# Fitting a minibinder to MntA

A phenylalanine, flanked by aliphatic and charged side chains, marks a binding site on the target, the protein adenylyltransferase MntA from Thermococcus cleftensis.

Target sequence: MAMLTLEEIESILTAHKKELRERFGVREIGVFGSYVRGEAKEDSDVDILVDFEEIPSLLKFIELEEYLEALLGLRVDLVMKSSLKSGIAKTVLREVVYV

Starting 63-residue minibinder: SLPRVAKGILAFFPEEVPGADPEEVNDREDMIDFLRTAMASPLFPQVPEEVRQQMRDMLEALQ

The two are predicted to dock like this:
């Protein structure tokens, strides 16, 4: 099983929300996928949906993903709301838990 | 790392890109192949211009 619960992930993200906004330009951030559905396993990535004030550079996006992995101690699959794949968009937006 | 860069590039694409697997990008030749595949995709024009230019610059530098 994963080392964190959804509640713990939400708590960590909430605690760092100011830095996410100020350093990375994050407007909204939420969790979706297996952690929200209660299906997460030990090797599951944490699926995180992010929306930005402005679309970031490639470098900044990579830095954010690394930052989140460092905060959570888990692999993160970071997805931009602006580029959400059409085949999964409805499901993701329905289940996402914003912090 | 090269897999993380490849994954980051795909995050800017609006759909999956067939044949572009970030997990298989481990060296220079893999990154060249990845960039060529992604840039040849009909989805590439929908990627933000700054990222498209970065991909072109990366490919040129690696070749």
């Amino acid at each position: 099983m994963a080392m964190l619960t959804l509640e713990e992930i939400e708590s960590i993200l909430t605690a760092h929300k100011k830095e996410l906004r100020e350093r990375f330009g994050v407007r909204e951030i939420g969790v979706f996928g297996s952690y929200v559905r209660g299906e997460a396993k030990e090797d599951s990535d944490v699926d995180i949906l992010v929306d930005f004030e402005e679309i970031p550079s490639l470098l900044k996006f990579i830095e954010l993903e690394e930052y989140l992995e460092a905060l959570l101690g888990l692999r993160v699959d970071l997805v931009m709301k602006s580029s959400l794949k059409s085949g999964i968009a409805k499901t993701v937006l329905r289940e996402v838990v914003y912090v | 790392s090269l897999p993380r860069v490849a994954k980051g590039i795909l995050a800017f694409f609006p759909e999956e890109v067939p044949g572009a697997d970030p997990e298989e990008v481990n060296d220079r030749e893999d990154m060249i192949d990845f960039l060529r595949t992604a840039m040849a995709s009909p989805l590439f024009p929908q990627v933000p211009e700054e990222v498209r230019q970065q991909m072109r610059d990366m490919l040129e530098a690696l070749q």

All structures and binding changes here are computed, not measured. Each variant is made from the best design so far, called the reference, and compared with it.

## 1. Positions 4 and 7

Problem: Does changing the binder's arginine 4 to phenylalanine and lysine 7 to glutamate improve predicted binding?

Solution: No, it makes it far worse. In the reference's first helix, Arg4 forms salt bridges with target Glu65, Glu66 and Glu69, and Lys7 with target Glu65 and Asp77. The variant cannot be placed reliably. Losing positive charge beside this acidic patch is the likely cause, though the substitutions cannot be judged separately.

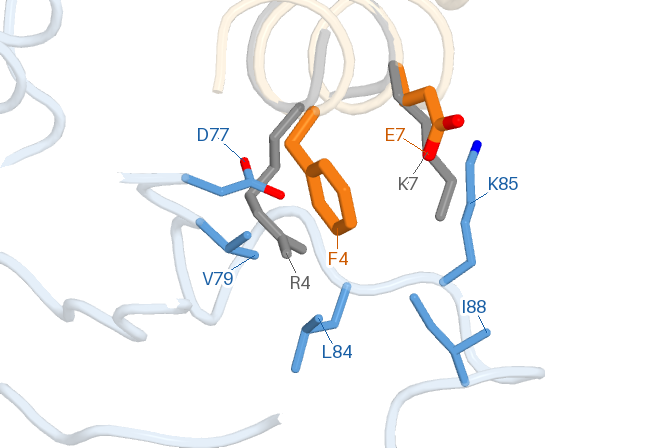
Arginine 4 to phenylalanine and lysine 7 to glutamate, with the old binder overlaid on the new pose, old side chains gray, new ones orange, and target residues including Asp77 and Lys85 blue. Dashes in these pictures mark polar contacts in a single prediction; the discussion ignores those that don't recur across predictions.

## 2. Positions 8 and 16

Problem: How does changing glycine 8 to alanine and glutamate 16 to proline stack up against the reference?

Solution: Ahead in predicted binding, so both substitutions are kept. Gly8 only grazes the target, whereas Ala8 rests its methyl group against target Phe61 and Ile62. In the binder's loop, Pro16 lies against target Lys85, which Glu16 hardly reaches. Either closer fit could explain the gain.

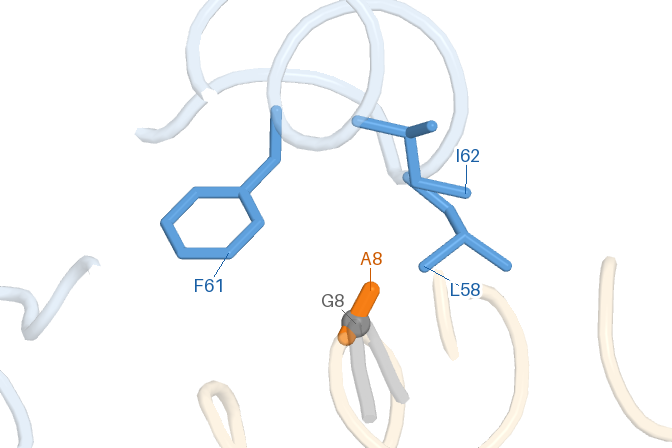
Glycine 8 to alanine beside target Leu58, Phe61 and Ile62.

## 3. Positions 15 and 16

Problem: Is binding impaired by changing glutamate 15 to asparagine and proline 16 to tyrosine?

Solution: Yes, severely, the model predicts. Glu15 hydrogen-bonds to the side chain and backbone of target Ser86, but the shorter Asn15 merely brushes target Lys85. Tyr16 still leans on that lysine, yet binder Leu10 loses its backbone hydrogen bond to it. Together the substitutions may unsettle the loop and its surroundings.

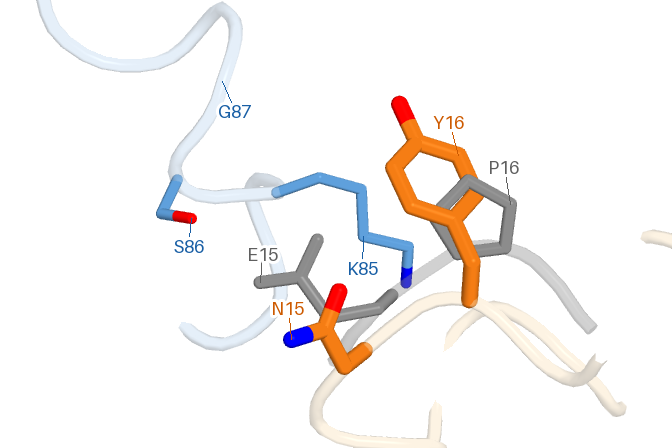
Glutamate 15 to asparagine and proline 16 to tyrosine near target Lys85 and Ser86.

## 4. Position 4

Problem: Does changing arginine 4 to asparagine improve binding?

Solution: No, predicted binding is much worse. Short, neutral Asn4 gives up the salt bridges to target Glu65, Glu66 and Glu69, along with the packing against target Ile62. Binder Lys7 also trades target Glu65 for Asp45. This lone substitution suggests that the position needs arginine's reach and charge.

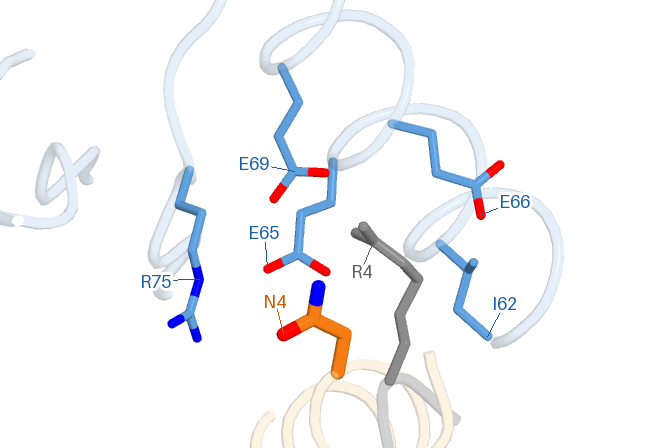
Arginine 4 to asparagine with target Glu65, Glu66, Glu69 and Arg75.

## 5. Positions 17 and 39

Problem: How does changing valine 17 to leucine and methionine 39 to isoleucine compare with the reference?

Solution: Roughly level in modelled binding, so the reference stays. Neither position 17 in the loop nor position 39 in the second helix holds a consistent target contact, before or after. That probably explains why these conservative substitutions matter little.

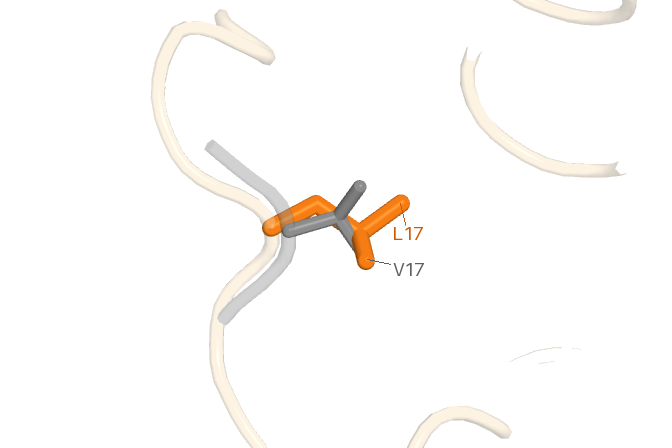
Valine 17 to leucine, with no target residue near enough to draw.

## 6. Position 54

Problem: Is binding impaired by changing glutamine 54 to glutamate?

Solution: Not at all; predicted binding is enhanced, and this becomes the reference. In the binder's third helix, Gln54 hydrogen-bonds to the backbone of target Leu58. Glu54 bonds to the backbone of target Leu59 too, and nestles against Ser57 and Leu58. A target helix begins here, and its exposed amide groups plausibly favor a negative carboxylate.

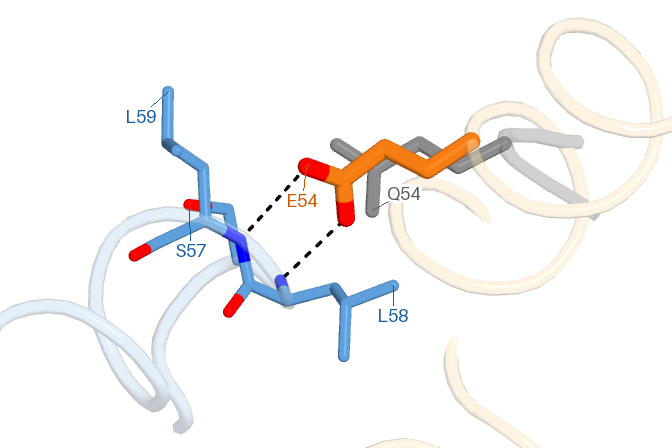
Glutamine 54 to glutamate beside target Ser57, Leu58 and Leu59.

## 7. Positions 4 and 12

Problem: Does changing arginine 4 to tyrosine and phenylalanine 12 to valine improve binding?

Solution: No, computed binding is far worse, and no dependable complex emerges. In the reference, Arg4 pairs with target Glu69, while Phe12 sits among target Ile55, Pro56, Leu58, Phe61 and Met80. Tyrosine lacks the charge, and valine is probably too small to cover that hydrophobic patch. Each one's share of the loss is unknown.

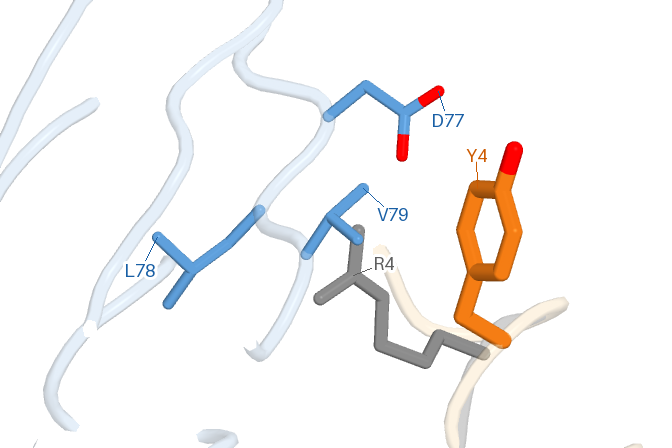
Arginine 4 to tyrosine, with the old binder overlaid on the new pose, near target Asp77, Leu78 and Val79.

## 8. Position 50

Problem: How does the glutamate 50 to lysine variant stack up against the reference?

Solution: About even in predicted binding, so it is not adopted. Both side chains reach from the third helix to target Ser57. Lys50 adds a hydrogen bond to the backbone of target Ile55, but binder Pro16 and Val51 lose their packing on target Lys85 and Ser57, respectively. These effects may cancel.

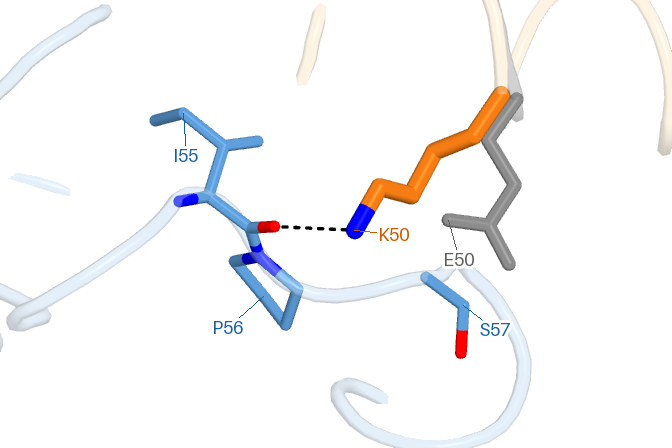
Glutamate 50 to lysine beside target Ile55, Pro56 and Ser57.

## 9. Positions 10 and 22

Problem: Is binding impaired by changing leucine 10 to proline and proline 22 to alanine?

Solution: No, it is predicted to be preserved, and the reference stands. Pro10 keeps the hydrogen bond that Leu10 makes to target Lys85, presumably because a backbone bond depends little on the side chain. Loop position 22 has no lasting target contact with either residue.

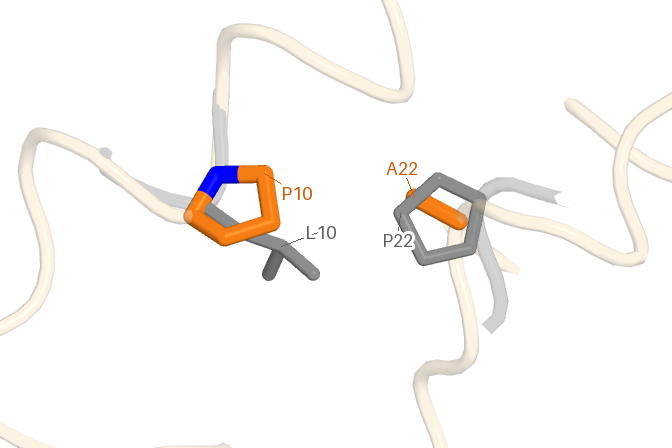
Leucine 10 to proline and proline 22 to alanine, with no target residue close enough to show.

## 10. Positions 50 and 51

Problem: Does changing glutamate 50 to aspartate and valine 51 to histidine improve binding?

Solution: No, modelled binding falls sharply. Both original residues touch target Ser57. Asp50 loses that contact, while His51 presses on target Ile55 and hydrogen-bonds to the backbone of Pro56. Meanwhile, binder Phe12 parts from target Pro56 and Phe61. The bulkier histidine may disturb the hydrophobic center, though it is not tested alone.

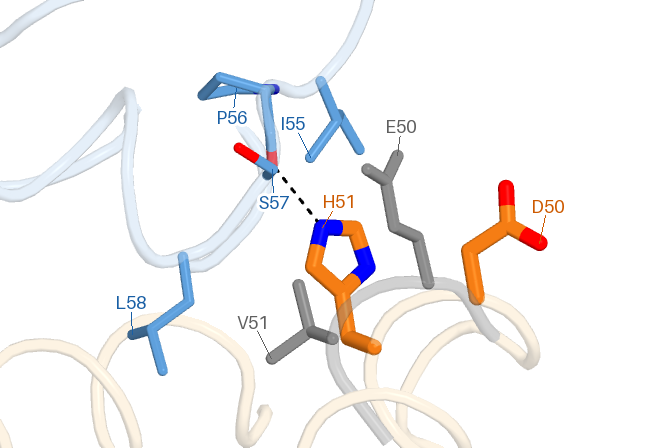
Valine 51 to histidine and glutamate 50 to aspartate beside target Ile55 through Leu58.

## 11. Position 50

Problem: How does the glutamate 50 to isoleucine variant compare with the reference?

Solution: Roughly level by prediction, so it is set aside. Ile50 meets target Ser57 as glutamate does, suggesting that this contact needs no charge. Binder Glu54 loses its hydrogen bond to target Leu59 without evident cost, so that bond alone may not explain variant 6.

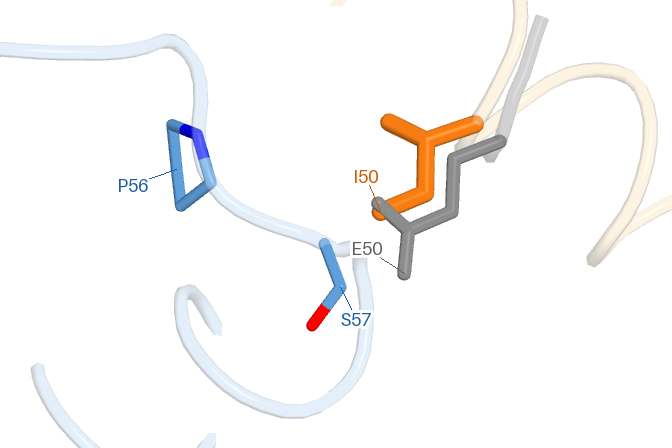
Glutamate 50 to isoleucine near target Pro56 and Ser57.

## 12. Positions 8 and 50

Problem: Is binding impaired by changing alanine 8 to glycine and glutamate 50 to lysine?

Solution: No, computed binding holds steady, and the reference is unchanged. Gly8 gives up alanine's snug contact with target Phe61 and Ile62, while Lys50 again bonds to the backbone of target Ile55. Since Lys50 alone is neutral, the methyl group seems dispensable here, hinting that Pro16 matters more in variant 2.

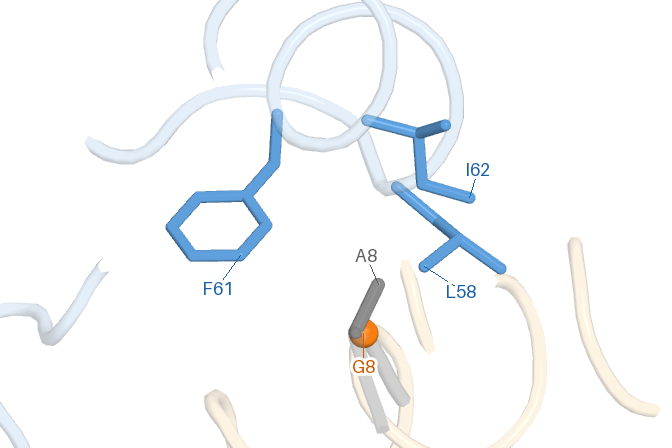
Alanine 8 to glycine beside target Leu58, Phe61 and Ile62.

## 13. Positions 11 and 58

Problem: Does changing alanine 11 to aspartate and methionine 58 to serine improve binding?

Solution: No, predicted binding is much worse, and the binder's placement becomes uncertain. Ala11 tucks against target Phe61 and makes a backbone hydrogen bond to target Ser83, whereas binder Met58 only skims target Leu58. Forcing a charge against the aromatic ring is a plausible cause, but losing methionine could also weaken the binder's fold.

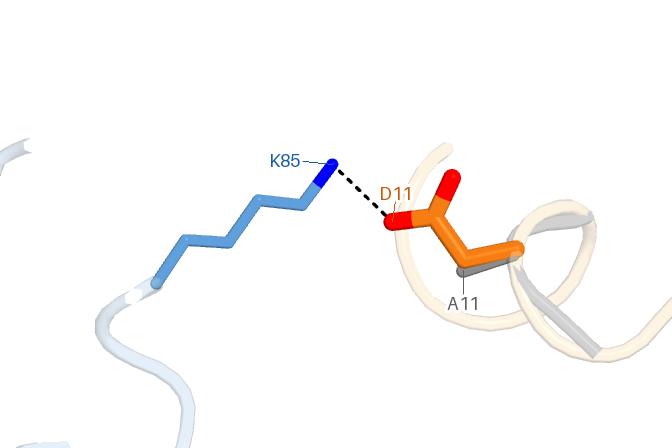
Alanine 11 to aspartate, with the old binder overlaid on the new pose, near target Lys85.

## 14. Positions 10 and 50

Problem: How does changing leucine 10 to aspartate and glutamate 50 to lysine stack up against the reference?

Solution: Slightly ahead in predicted binding, and both substitutions carry forward. Asp10 retains the backbone hydrogen bond to target Lys85 and adds a salt bridge with it. Lys50 bonds to the backbone of target Ile55. Because Lys50 alone is neutral, the small gain probably comes from the new charge pair or from the combination.

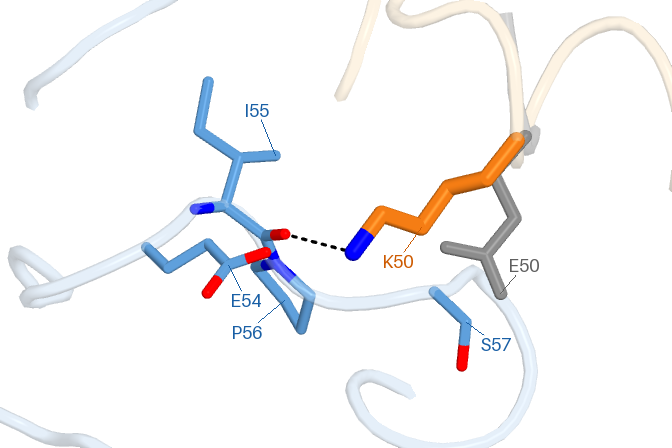
Glutamate 50 to lysine beside target Glu54 through Ser57.

## 15. Positions 5 and 50

Problem: Is binding impaired by changing valine 5 to isoleucine and lysine 50 to isoleucine?

Solution: No, modelled binding is about the same, and neither substitution is kept. Ile5, like Val5, scarcely reaches target Ile62 from the first helix. Ile50 stays against target Ser57 but cannot make lysine's hydrogen bond to target Ile55, which again appears to contribute little.

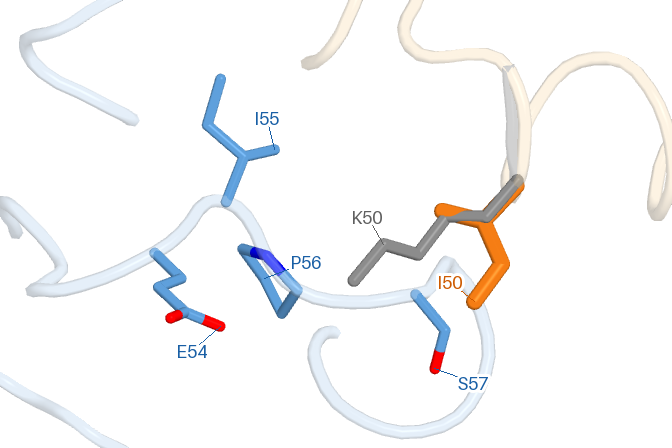
Lysine 50 to isoleucine beside target Glu54 through Ser57.

## What does this target want?

The best design is variant 14, predicted to bind far better than the start. It carries Ala8, Asp10, Pro16, Lys50 and Glu54.

Final sequence: SLPRVAKAIDAFFPEPVPGADPEEVNDREDMIDFLRTAMASPLFPQVPEKVRQEMRDMLEALQ

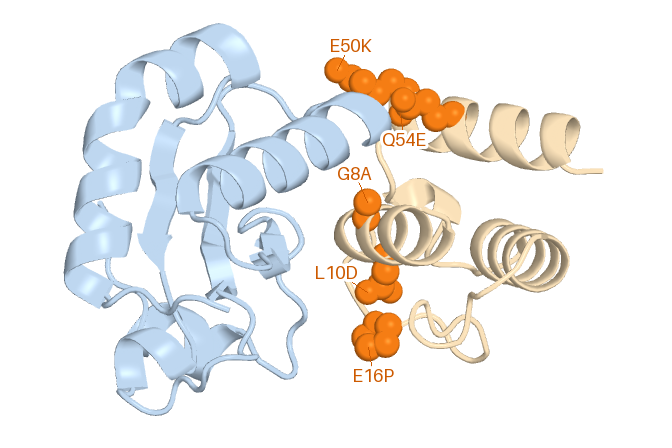
The final complex, with the target pale blue, the binder pale orange, and side chains that differ from the start as orange spheres.

The predictions favor long, positive side chains facing the target's acidic patch, most clearly binder Arg4, with Lys7 alongside. Around target Phe61 and Leu58, they favor a nonpolar binder face built from aromatic Phe12, small Ala11 and Ile9. Target Lys85 and Ser86 suit binder Glu15 and Pro16, with a slight apparent benefit from Asp10. Binder Glu54 supplies a carboxylate for the backbone at target Leu58 and Leu59, while binder position 50 accepts glutamate, lysine or isoleucine.

The clearest thing to avoid is losing binder Arg4. On the less direct evidence of paired substitutions, the predictions also disfavor acids at binder positions 7 and 11, a smaller residue at 12, Asn15 with Tyr16, and Asp50 with His51.